The surface patch in question sets a mixed chemical problem. Greasy side chains (Ile12, Phe41, Ile45, Leu47, Met48) lie among acids (Glu40, Asp99, Asp117) and bases (Arg16, Lys49), so a binder has to cover oil while placing each charge beside its opposite. The target is a VapC family toxin from Rhodoluna, the toxin half of a type II toxin-antitoxin system; such toxins typically cut RNA.

Target sequence: MARLVIDTSVLISIARQQIDIEKVVSPSDDLLLPTVVIAEFLTGIELMKSAKSKIRQIQFLTHFKALAEVLEFTESEARAFAVLEASAVRAGTPMSEFDLVIAAHATVESALLLTSDKKSRFAELPGVIARVV

The binder is a nanobody, which meets its target mainly through three loops, CDR1, CDR2 and CDR3. Residues are numbered sequentially along each chain as shown, not by an antibody scheme.

Starting nanobody: QVQLVESGGGLVQPGGRLRLSCAASGFSFDIILMQWYRQSPGTERELVAAINIMFDDIDYGDSVKGRFTISRDNAKTTVYLEMNSLKPEDTATYYCSAYYKFRRYWGRGTQVTVSS

Predicted structure:
Amino acid sequence: MARLVIDTSVLISIARQQIDIEKVVSPSDDLLLPTVVIAEFLTGIELMKSAKSKIRQIQFLTHFKALAEVLEFTESEARAFAVLEASAVRAGTPMSEFDLVIAAHATVESALLLTSDKKSRFAELPGVIARVV
Amino acid sequence: QVQLVESGGGLVQPGGRLRLSCAASGFSFDIILMQWYRQSPGTERELVAAINIMFDDIDYGDSVKGRFTISRDNAKTTVYLEMNSLKPEDTATYYCSAYYKFRRYWGRGTQVTVSS
Repeated sequence: MARLVIDTSVLISIARQQIDIEKVVSPSDDLLLPTVVIAEFLTGIELMKSAKSKIRQIQFLTHFKALAEVLEFTESEARAFAVLEASAVRAGTPMSEFDLVIAAHATVESALLLTSDKKSRFAELPGVIARVV
Repeated sequence: QVQLVESGGGLVQPGGRLRLSCAASGFSFDIILMQWYRQSPGTERELVAAINIMFDDIDYGDSVKGRFTISRDNAKTTVYLEMNSLKPEDTATYYCSAYYKFRRYWGRGTQVTVSS
């Protein structure tokens, strides 16, 4: 049984049927969805022109959320974020705040971070274990 | 470093065609929206075309519908604007724009001049 945090790239890839989630996640795994990932996905939906297309993607997100545990940003994540941000700053390789929030969730949950971004730098962060899918 | 670089502008006769390119670098896979805008001196920037990268949802400004086509490559790193049946009114600086991580980015623009 593993705990898996996904980033926005994975959620998009699933929505577009570019990743078969059943080949990546076993039924006994916990799928964890940060609210910042939901925020990015919803922004994309709000930018669509077609009401029919928006409804379809909202339905996808609703279904996906029923299969996942939604992660909220709390003080625990804020403390993890500060450690990760400071590490990136000292290394001279700052990362986007959004990515650091996702990484903070991964550390708090002791979870494997899944991304479909081959150029991601999540694994450079202390205590973050990432897998490209 | 997030960067947008337009190319393909130039001088063309009325009725001609051009293809603009916008190469995006420093962006991750989750760019949400890429757009083409244009601006003539003394006017506001006008939306020409948009592609929602997340969902491949496309929109066009009324003045270019049926004449212009927006597209992207498979890697989502380059967006194109095919401009057909060009008119003198299409003369403008064309800007590429990207919406990424809740911020909007602009290229430096490329000039398109439609003149006899």

All structures and binding effects described here are computed; none has been measured. The starting nanobody is the first working design. Each mutant is compared with the current working design and replaces it only if predicted to bind better.

## Asp59Glu

Binder Asp59, in CDR2, packs against target Lys49 and forms a salt bridge with it. What if the acid grows one carbon longer, as Glu? The predicted effect is close to neutral, and the working design stays. Glu59 keeps both the packing and the salt bridge, while Lys101 of the binder gains a contact with target Ser96. Presumably the negative charge is what counts beside Lys49, and both acids supply it.

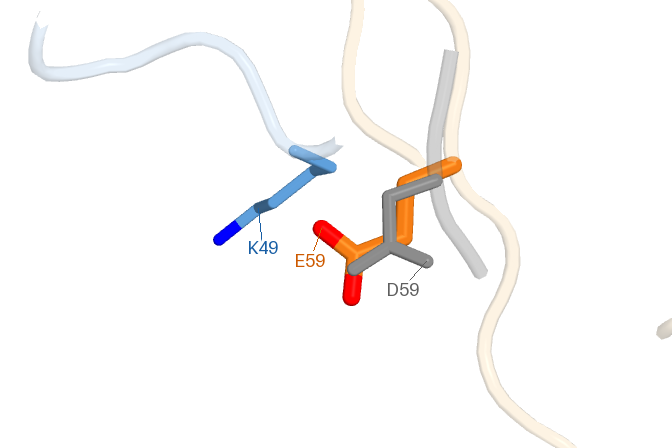
Asp59Glu beside target Lys49, with the old side chain in gray, the new one in orange and the target residue in blue. In every panel, a dashed line is a polar contact in that particular model; the description keeps to bonds found in a majority of the models.

## Tyr99Arg

Can a long, positively charged side chain stand in for the aromatic ring of Tyr99, in CDR3? This mutant is predicted to bind worse, so the edit is dropped. Tyr99 packs on target Thr43 and Leu47, whereas the model finds no reliable position for Arg99. A likely reason is that a charged group is a poor partner for greasy Leu47.

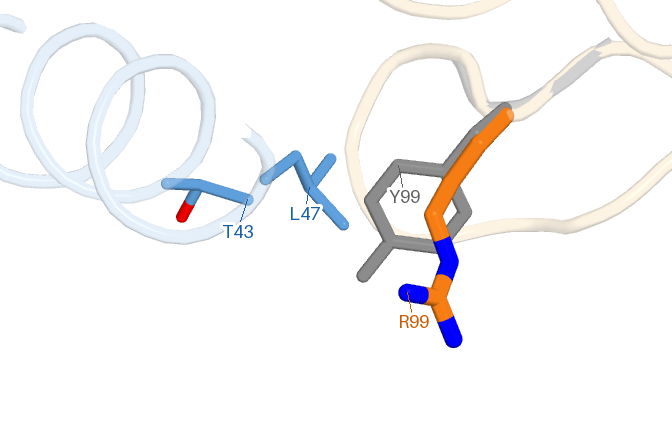
Tyr99Arg near target Thr43 and Leu47, with the mutant laid onto the earlier design's pose.

## Ser28Gly

Ser28 sits in CDR1, where it only grazes target Asp117. What does removing its side chain altogether do? The edit is predicted to stabilize the complex, and the mutant becomes the working design. Gly28 still does no more than graze Asp117. Elsewhere, Ile32 now packs on target Gly44 and the backbone of Phe55 hydrogen-bonds to Arg56, but Phe55 loses its packing on Phe41, and Asp30 comes near Asp117, a like charge. These mixed changes do not clearly explain the gain.

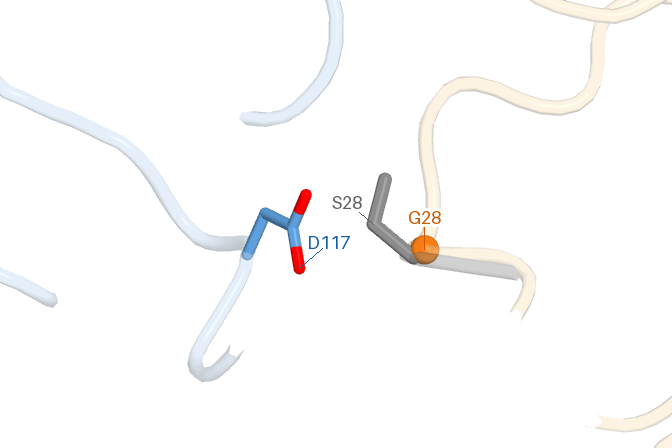
Ser28Gly near target Asp117, with the old binder laid onto the new pose.

## Phe29Ala

Next door in CDR1, Phe29 now lies loosely against target Ser9, Ile12 and Ser13. What if its large ring is cut back to a single methyl group? The predicted effect is positive, and this mutant is carried forward. Ala29 packs on target Asp117 instead. The ring was making only slight contacts, which may be why it can be spared, though the contacts alone do not show why binding should improve.

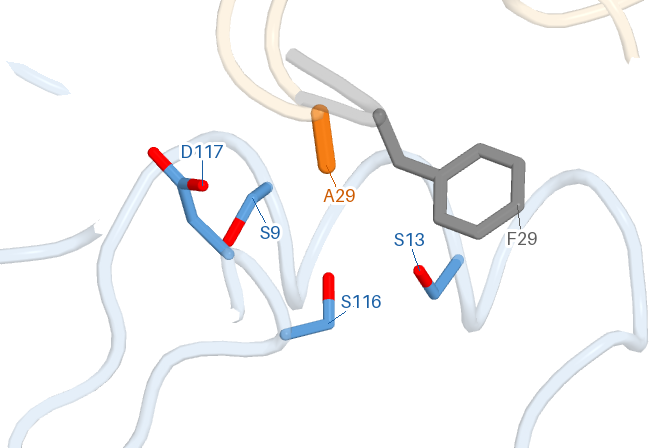
Phe29Ala near target Ser9, Ser13, Ser116 and Asp117.

## Gly28Tyr

Now that position 28 is Gly, could a large aromatic side chain there reach the target? This edit is predicted to destabilize the complex strongly, and Gly28 stays. Tyr28 makes no lasting contact with the target, and neighboring Asp30 loses its packing on Thr8. Asp30 also moves away from the like charges of Glu40 and Asp99, but that relief evidently does not rescue the mutant. The likeliest problem is bulk: the ring takes up room without finding a partner.

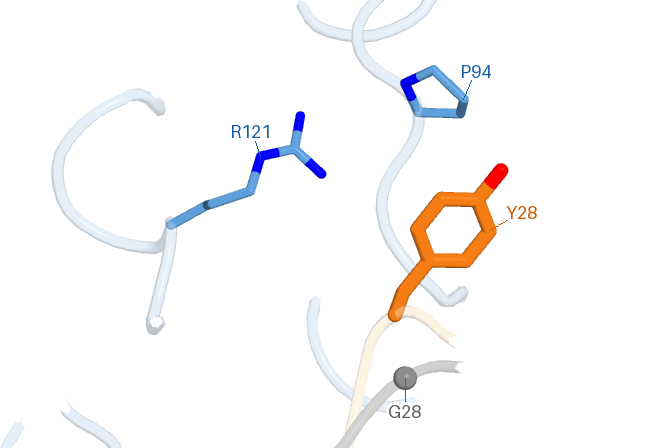
Gly28Tyr near target Pro94 and Arg121, with the old binder laid onto the new pose.

## Asp57Arg

In the working design, binder Asp57, in CDR2, forms a salt bridge with target Arg56, hydrogen-bonds to Ser53 and Gln57, and packs on Ser53. What follows if its charge is reversed? The mutant is predicted to bind far worse and is set aside. Arg57 cannot be placed with any confidence. Putting a positive charge where a negative one paired with Arg56 probably swaps attraction for repulsion.

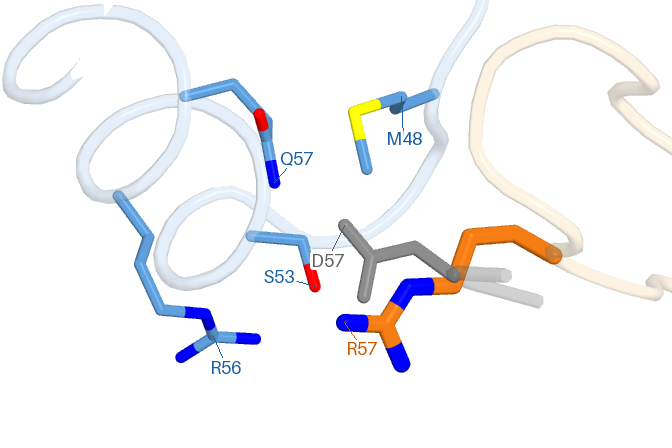
Asp57Arg near target Met48, Ser53, Arg56 and Gln57.

## Phe27Trp, Leu33Phe and Asp56Glu

Three edits arrive together: two enlarge greasy CDR1 side chains, and one lengthens an acid in CDR2. Do they help one another? As a set, they are predicted to destabilize the complex severely, so the working design is unchanged. Yet Phe33 keeps Leu33's packing on target Leu47 and Met48, Glu56 keeps Asp56's salt bridge with Arg16, and the side chain of Asn52 gains a hydrogen bond to the backbone of Gly44. Trp27 loses only a slight touch on Lys119. The contacts do not account for so large a loss, and no single edit can be blamed.

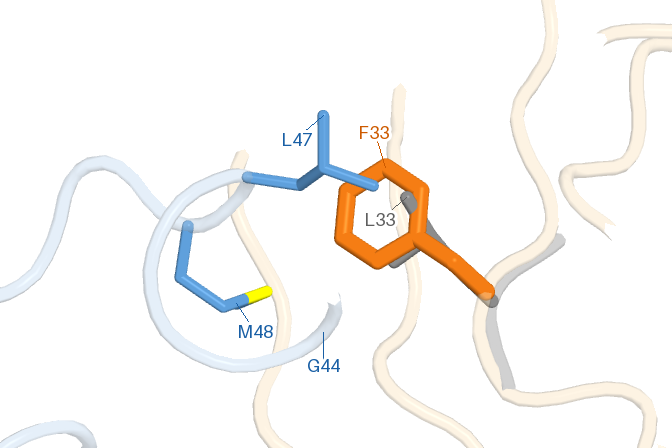
Leu33Phe, one of the three edits, near target Gly44, Leu47 and Met48.

## Gly28Tyr, Phe55Tyr and Phe102Tyr

What happens when Tyr is placed at one position in each loop: 28 in CDR1, 55 in CDR2 and 102 in CDR3? This mutant is predicted to bind far worse, and none of its edits is kept. Before the change, Phe55 packs on target Ala15, Arg56, Gln57 and Phe60, and Phe102 on Val36, Ala39, Glu40 and Phe98. None of the three new rings settles into a dependable position. Gly28Tyr alone was already predicted to be very harmful, so it may account for much of the loss; the shares of the other two remain unknown here.

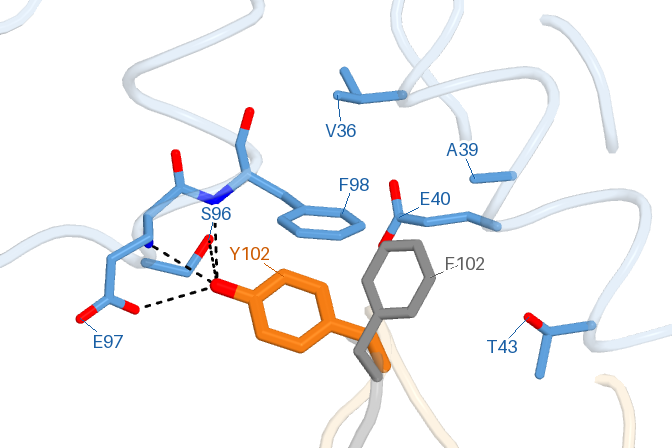
Phe102Tyr, one of the three edits, near target Val36, Ala39, Glu40, Thr43, Ser96, Glu97 and Phe98.

## Asp56Arg

Asp56, in CDR2, forms a salt bridge with target Arg16. Does the complex tolerate Arg facing Arg? The predicted effect is roughly nil, and the working design stands. Arg56 of the binder has no steady contact, and the whole binder shifts. Ala29 trades Asp117 for Ser9, Asp30 leaves Ser9 for Glu40 and moves away from Asp99, and Ile32 packs on Thr43. These new contacts may offset the lost salt bridge.

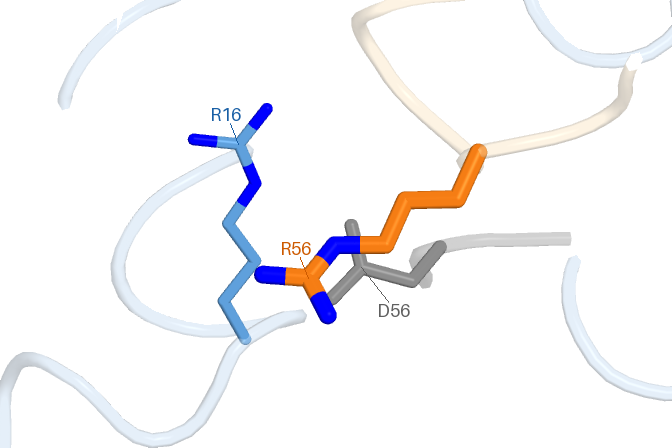
Asp56Arg near target Arg16.

## Asp56Leu

And if the same Asp56 gives way to a greasy side chain with no charge at all? Again there is no clear predicted change, and Asp56 remains. Leu56 also lacks a steady contact, and the binder shifts once more. Asp30 packs on Glu40 instead of Ser9 and leaves the neighborhood of Asp117; Ile32 reaches Thr43; Asn52's side chain hydrogen-bonds to the backbone of Gly44; Ala29 loses Asp117. As with Arg, the shift seems to make up for the missing salt bridge.

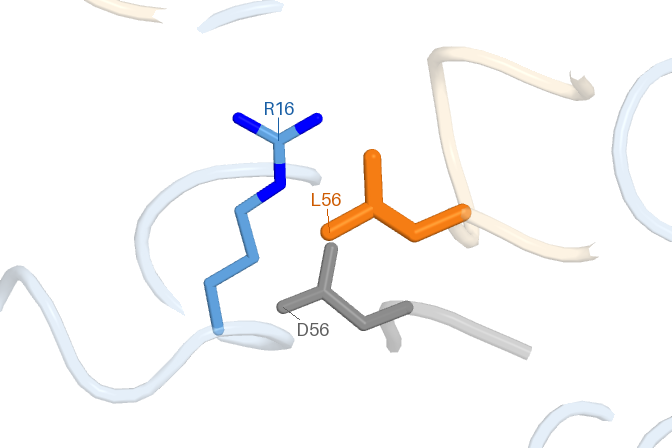
Asp56Leu near target Arg16.

## Ala29Pro, Lys101Arg and Phe102Leu

One CDR1 edit is joined by two in CDR3: Arg replaces Lys101, and Leu replaces the ring of Phe102. Where does that leave binding? The mutant is predicted to bind about as well as the working design, which is kept. Pro29 still packs on target Asp117. Arg101 keeps the salt bridge with Asp99 and adds one with Asp117. Leu102 loses Val36 but holds Ala39, Glu40 and Phe98, and its backbone hydrogen-bonds to Glu40. The balance may reflect preserved character, positive at 101 and greasy at 102, though the edits cannot be judged separately.

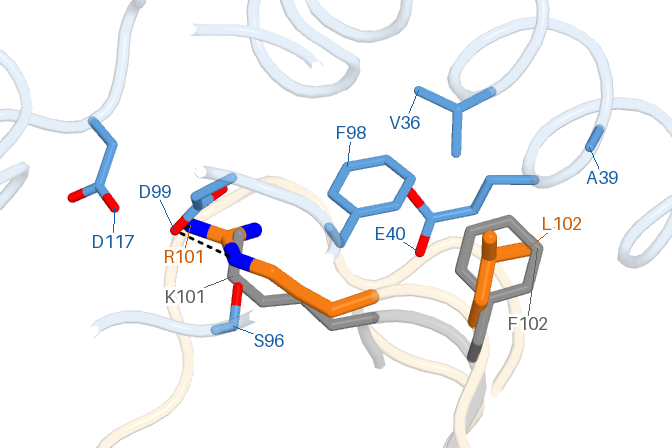
Lys101Arg and Phe102Leu near target Val36, Ala39, Glu40, Ser96, Phe98, Asp99 and Asp117.

## Phe55Tyr

How much does a single added hydroxyl matter on the ring of Phe55, in CDR2? The edit is predicted to weaken binding, and Phe55 stays. Tyr55 still packs on target Ala15, Gln57 and Phe60 but loses Arg56. The hydroxyl probably makes the ring less at home among greasy neighbors such as Ala15 and Phe60.

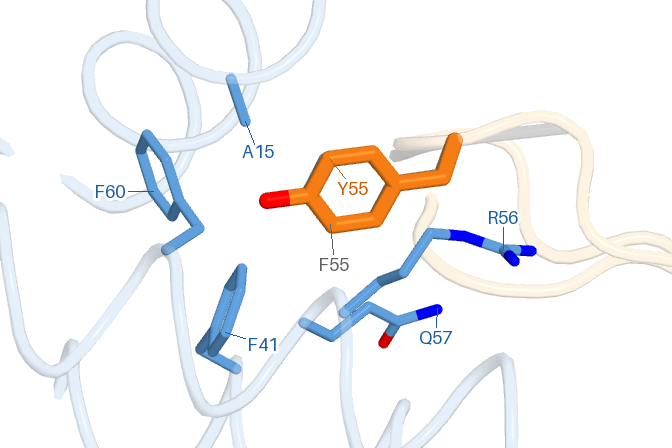
Phe55Tyr near target Ala15, Phe41, Arg56, Gln57 and Phe60.

## Asp57Glu, Tyr99Leu and Arg104Thr

Here a CDR2 acid is lengthened, while two CDR3 side chains, Tyr99 and Arg104, become smaller. What do the three do together? They are predicted to stabilize the complex, and this mutant becomes the working design. The binder shifts: Glu57 gives up Ser53, Arg56 and Gln57, packs on Met48 and Lys49, and hydrogen-bonds through its side chain to the backbone of Lys49 and Ser50. Leu99 only brushes Thr43 and Leu47, and Thr104 has no steady contact. Ile32 packs on Thr43, and Asn52 bonds to the backbone of Gly44. Glu57's new contacts are the most visible gain, but the credit belongs to the set.

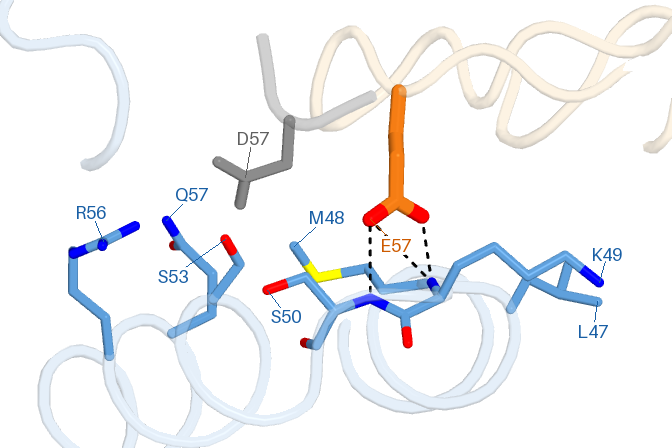
Asp57Glu, one of the three edits, near target Leu47, Met48, Lys49, Ser50, Ser53, Arg56 and Gln57.

## Phe55Gln

After that shift, Phe55 packs on target Phe41, Gly44, Ile45, Met48 and Gln57. Can a polar amide do its job? The predicted effect is strongly negative, and the edit is rejected. Gln55 merely skims Arg56, Gln57 and Phe60. The binder moves again, and Ile32 loses Thr43. A polar side chain is likely a poor match for the greasy surface that Phe55 covers.

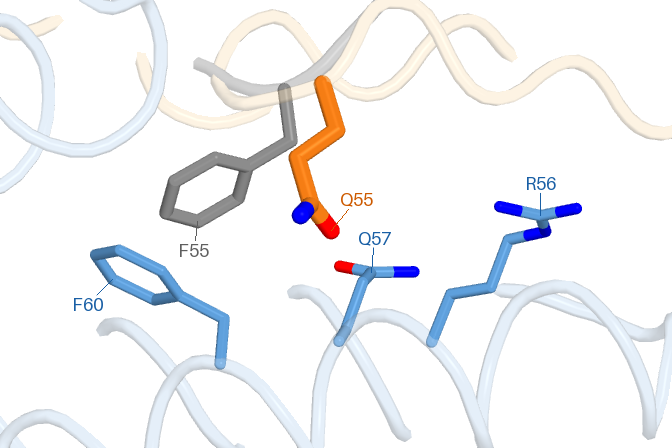
Phe55Gln near target Arg56, Gln57 and Phe60, with the old binder laid onto the new pose.

## Phe55Ser

What if position 55 carries something polar but very small? This mutant, too, is predicted to bind worse, and the working design holds. Ser55 packs only on Met48, giving up Phe41, Gly44, Ile45 and Gln57. Met54 gains Met48 and Asp30 gains Ser9, but Ile32 loses Thr43. Ser is probably too small, and too polar, to fill the space left by the ring.

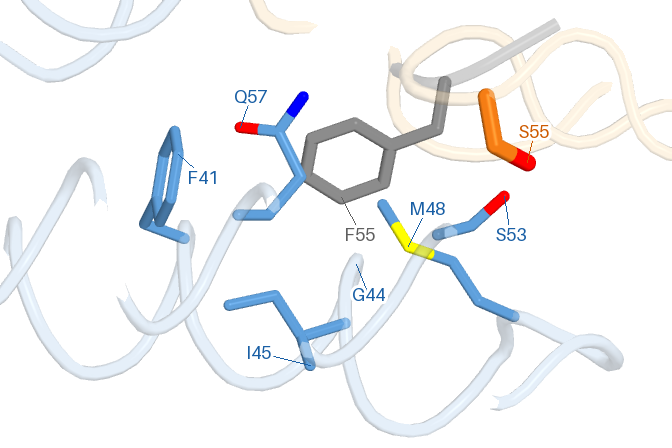
Phe55Ser near target Phe41, Gly44, Ile45, Met48, Ser53 and Gln57.

## The design that remains

The best design is the one carrying Ser28Gly, Phe29Ala, Asp57Glu, Tyr99Leu and Arg104Thr. It is predicted to bind far better than the starting nanobody, and its modelled interface is confident.

Final nanobody: QVQLVESGGGLVQPGGRLRLSCAASGFGADIILMQWYRQSPGTERELVAAINIMFDEIDYGDSVKGRFTISRDNAKTTVYLEMNSLKPEDTATYYCSALYKFRTYWGRGTQVTVSS

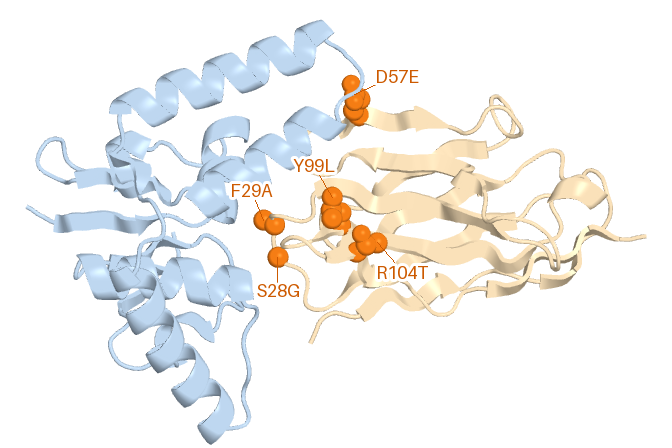
The whole final complex, with the target in pale blue, the binder in pale orange and the side chains that differ from the start as orange spheres.

## What this target wants from a binder

The clearest lesson is at position 55, in the middle of CDR2. The predictions favor Phe there, against the greasy patch around Phe41, Ile45 and Met48; Tyr, Ser and Gln are all predicted to be worse.

Around that ring, charge matters. Position 59 favors an acid to pair with Lys49, and Asp and Glu serve equally well. Position 57 also favors an acid: Arg is predicted to be very harmful, while Glu appears in the best design, though only alongside other edits. Position 56 is more forgiving, since losing its salt bridge with Arg16 makes little predicted difference.

In CDR1, the predictions favor a small residue at 28, with Gly better than Ser and Tyr far worse, and Ala over Phe at 29.

In CDR3, a positive charge at 101 suits Asp99, and a greasy side chain at 102 suits Ala39 and Phe98, although position 102 was only varied in combination. At 99, Arg is best avoided near Leu47; Leu is acceptable within a successful set, but its own effect is unknown.

Overall, the predictions favor a greasy ring at the center, acids facing Lys49, a base facing Asp99, and little bulk at the start of CDR1.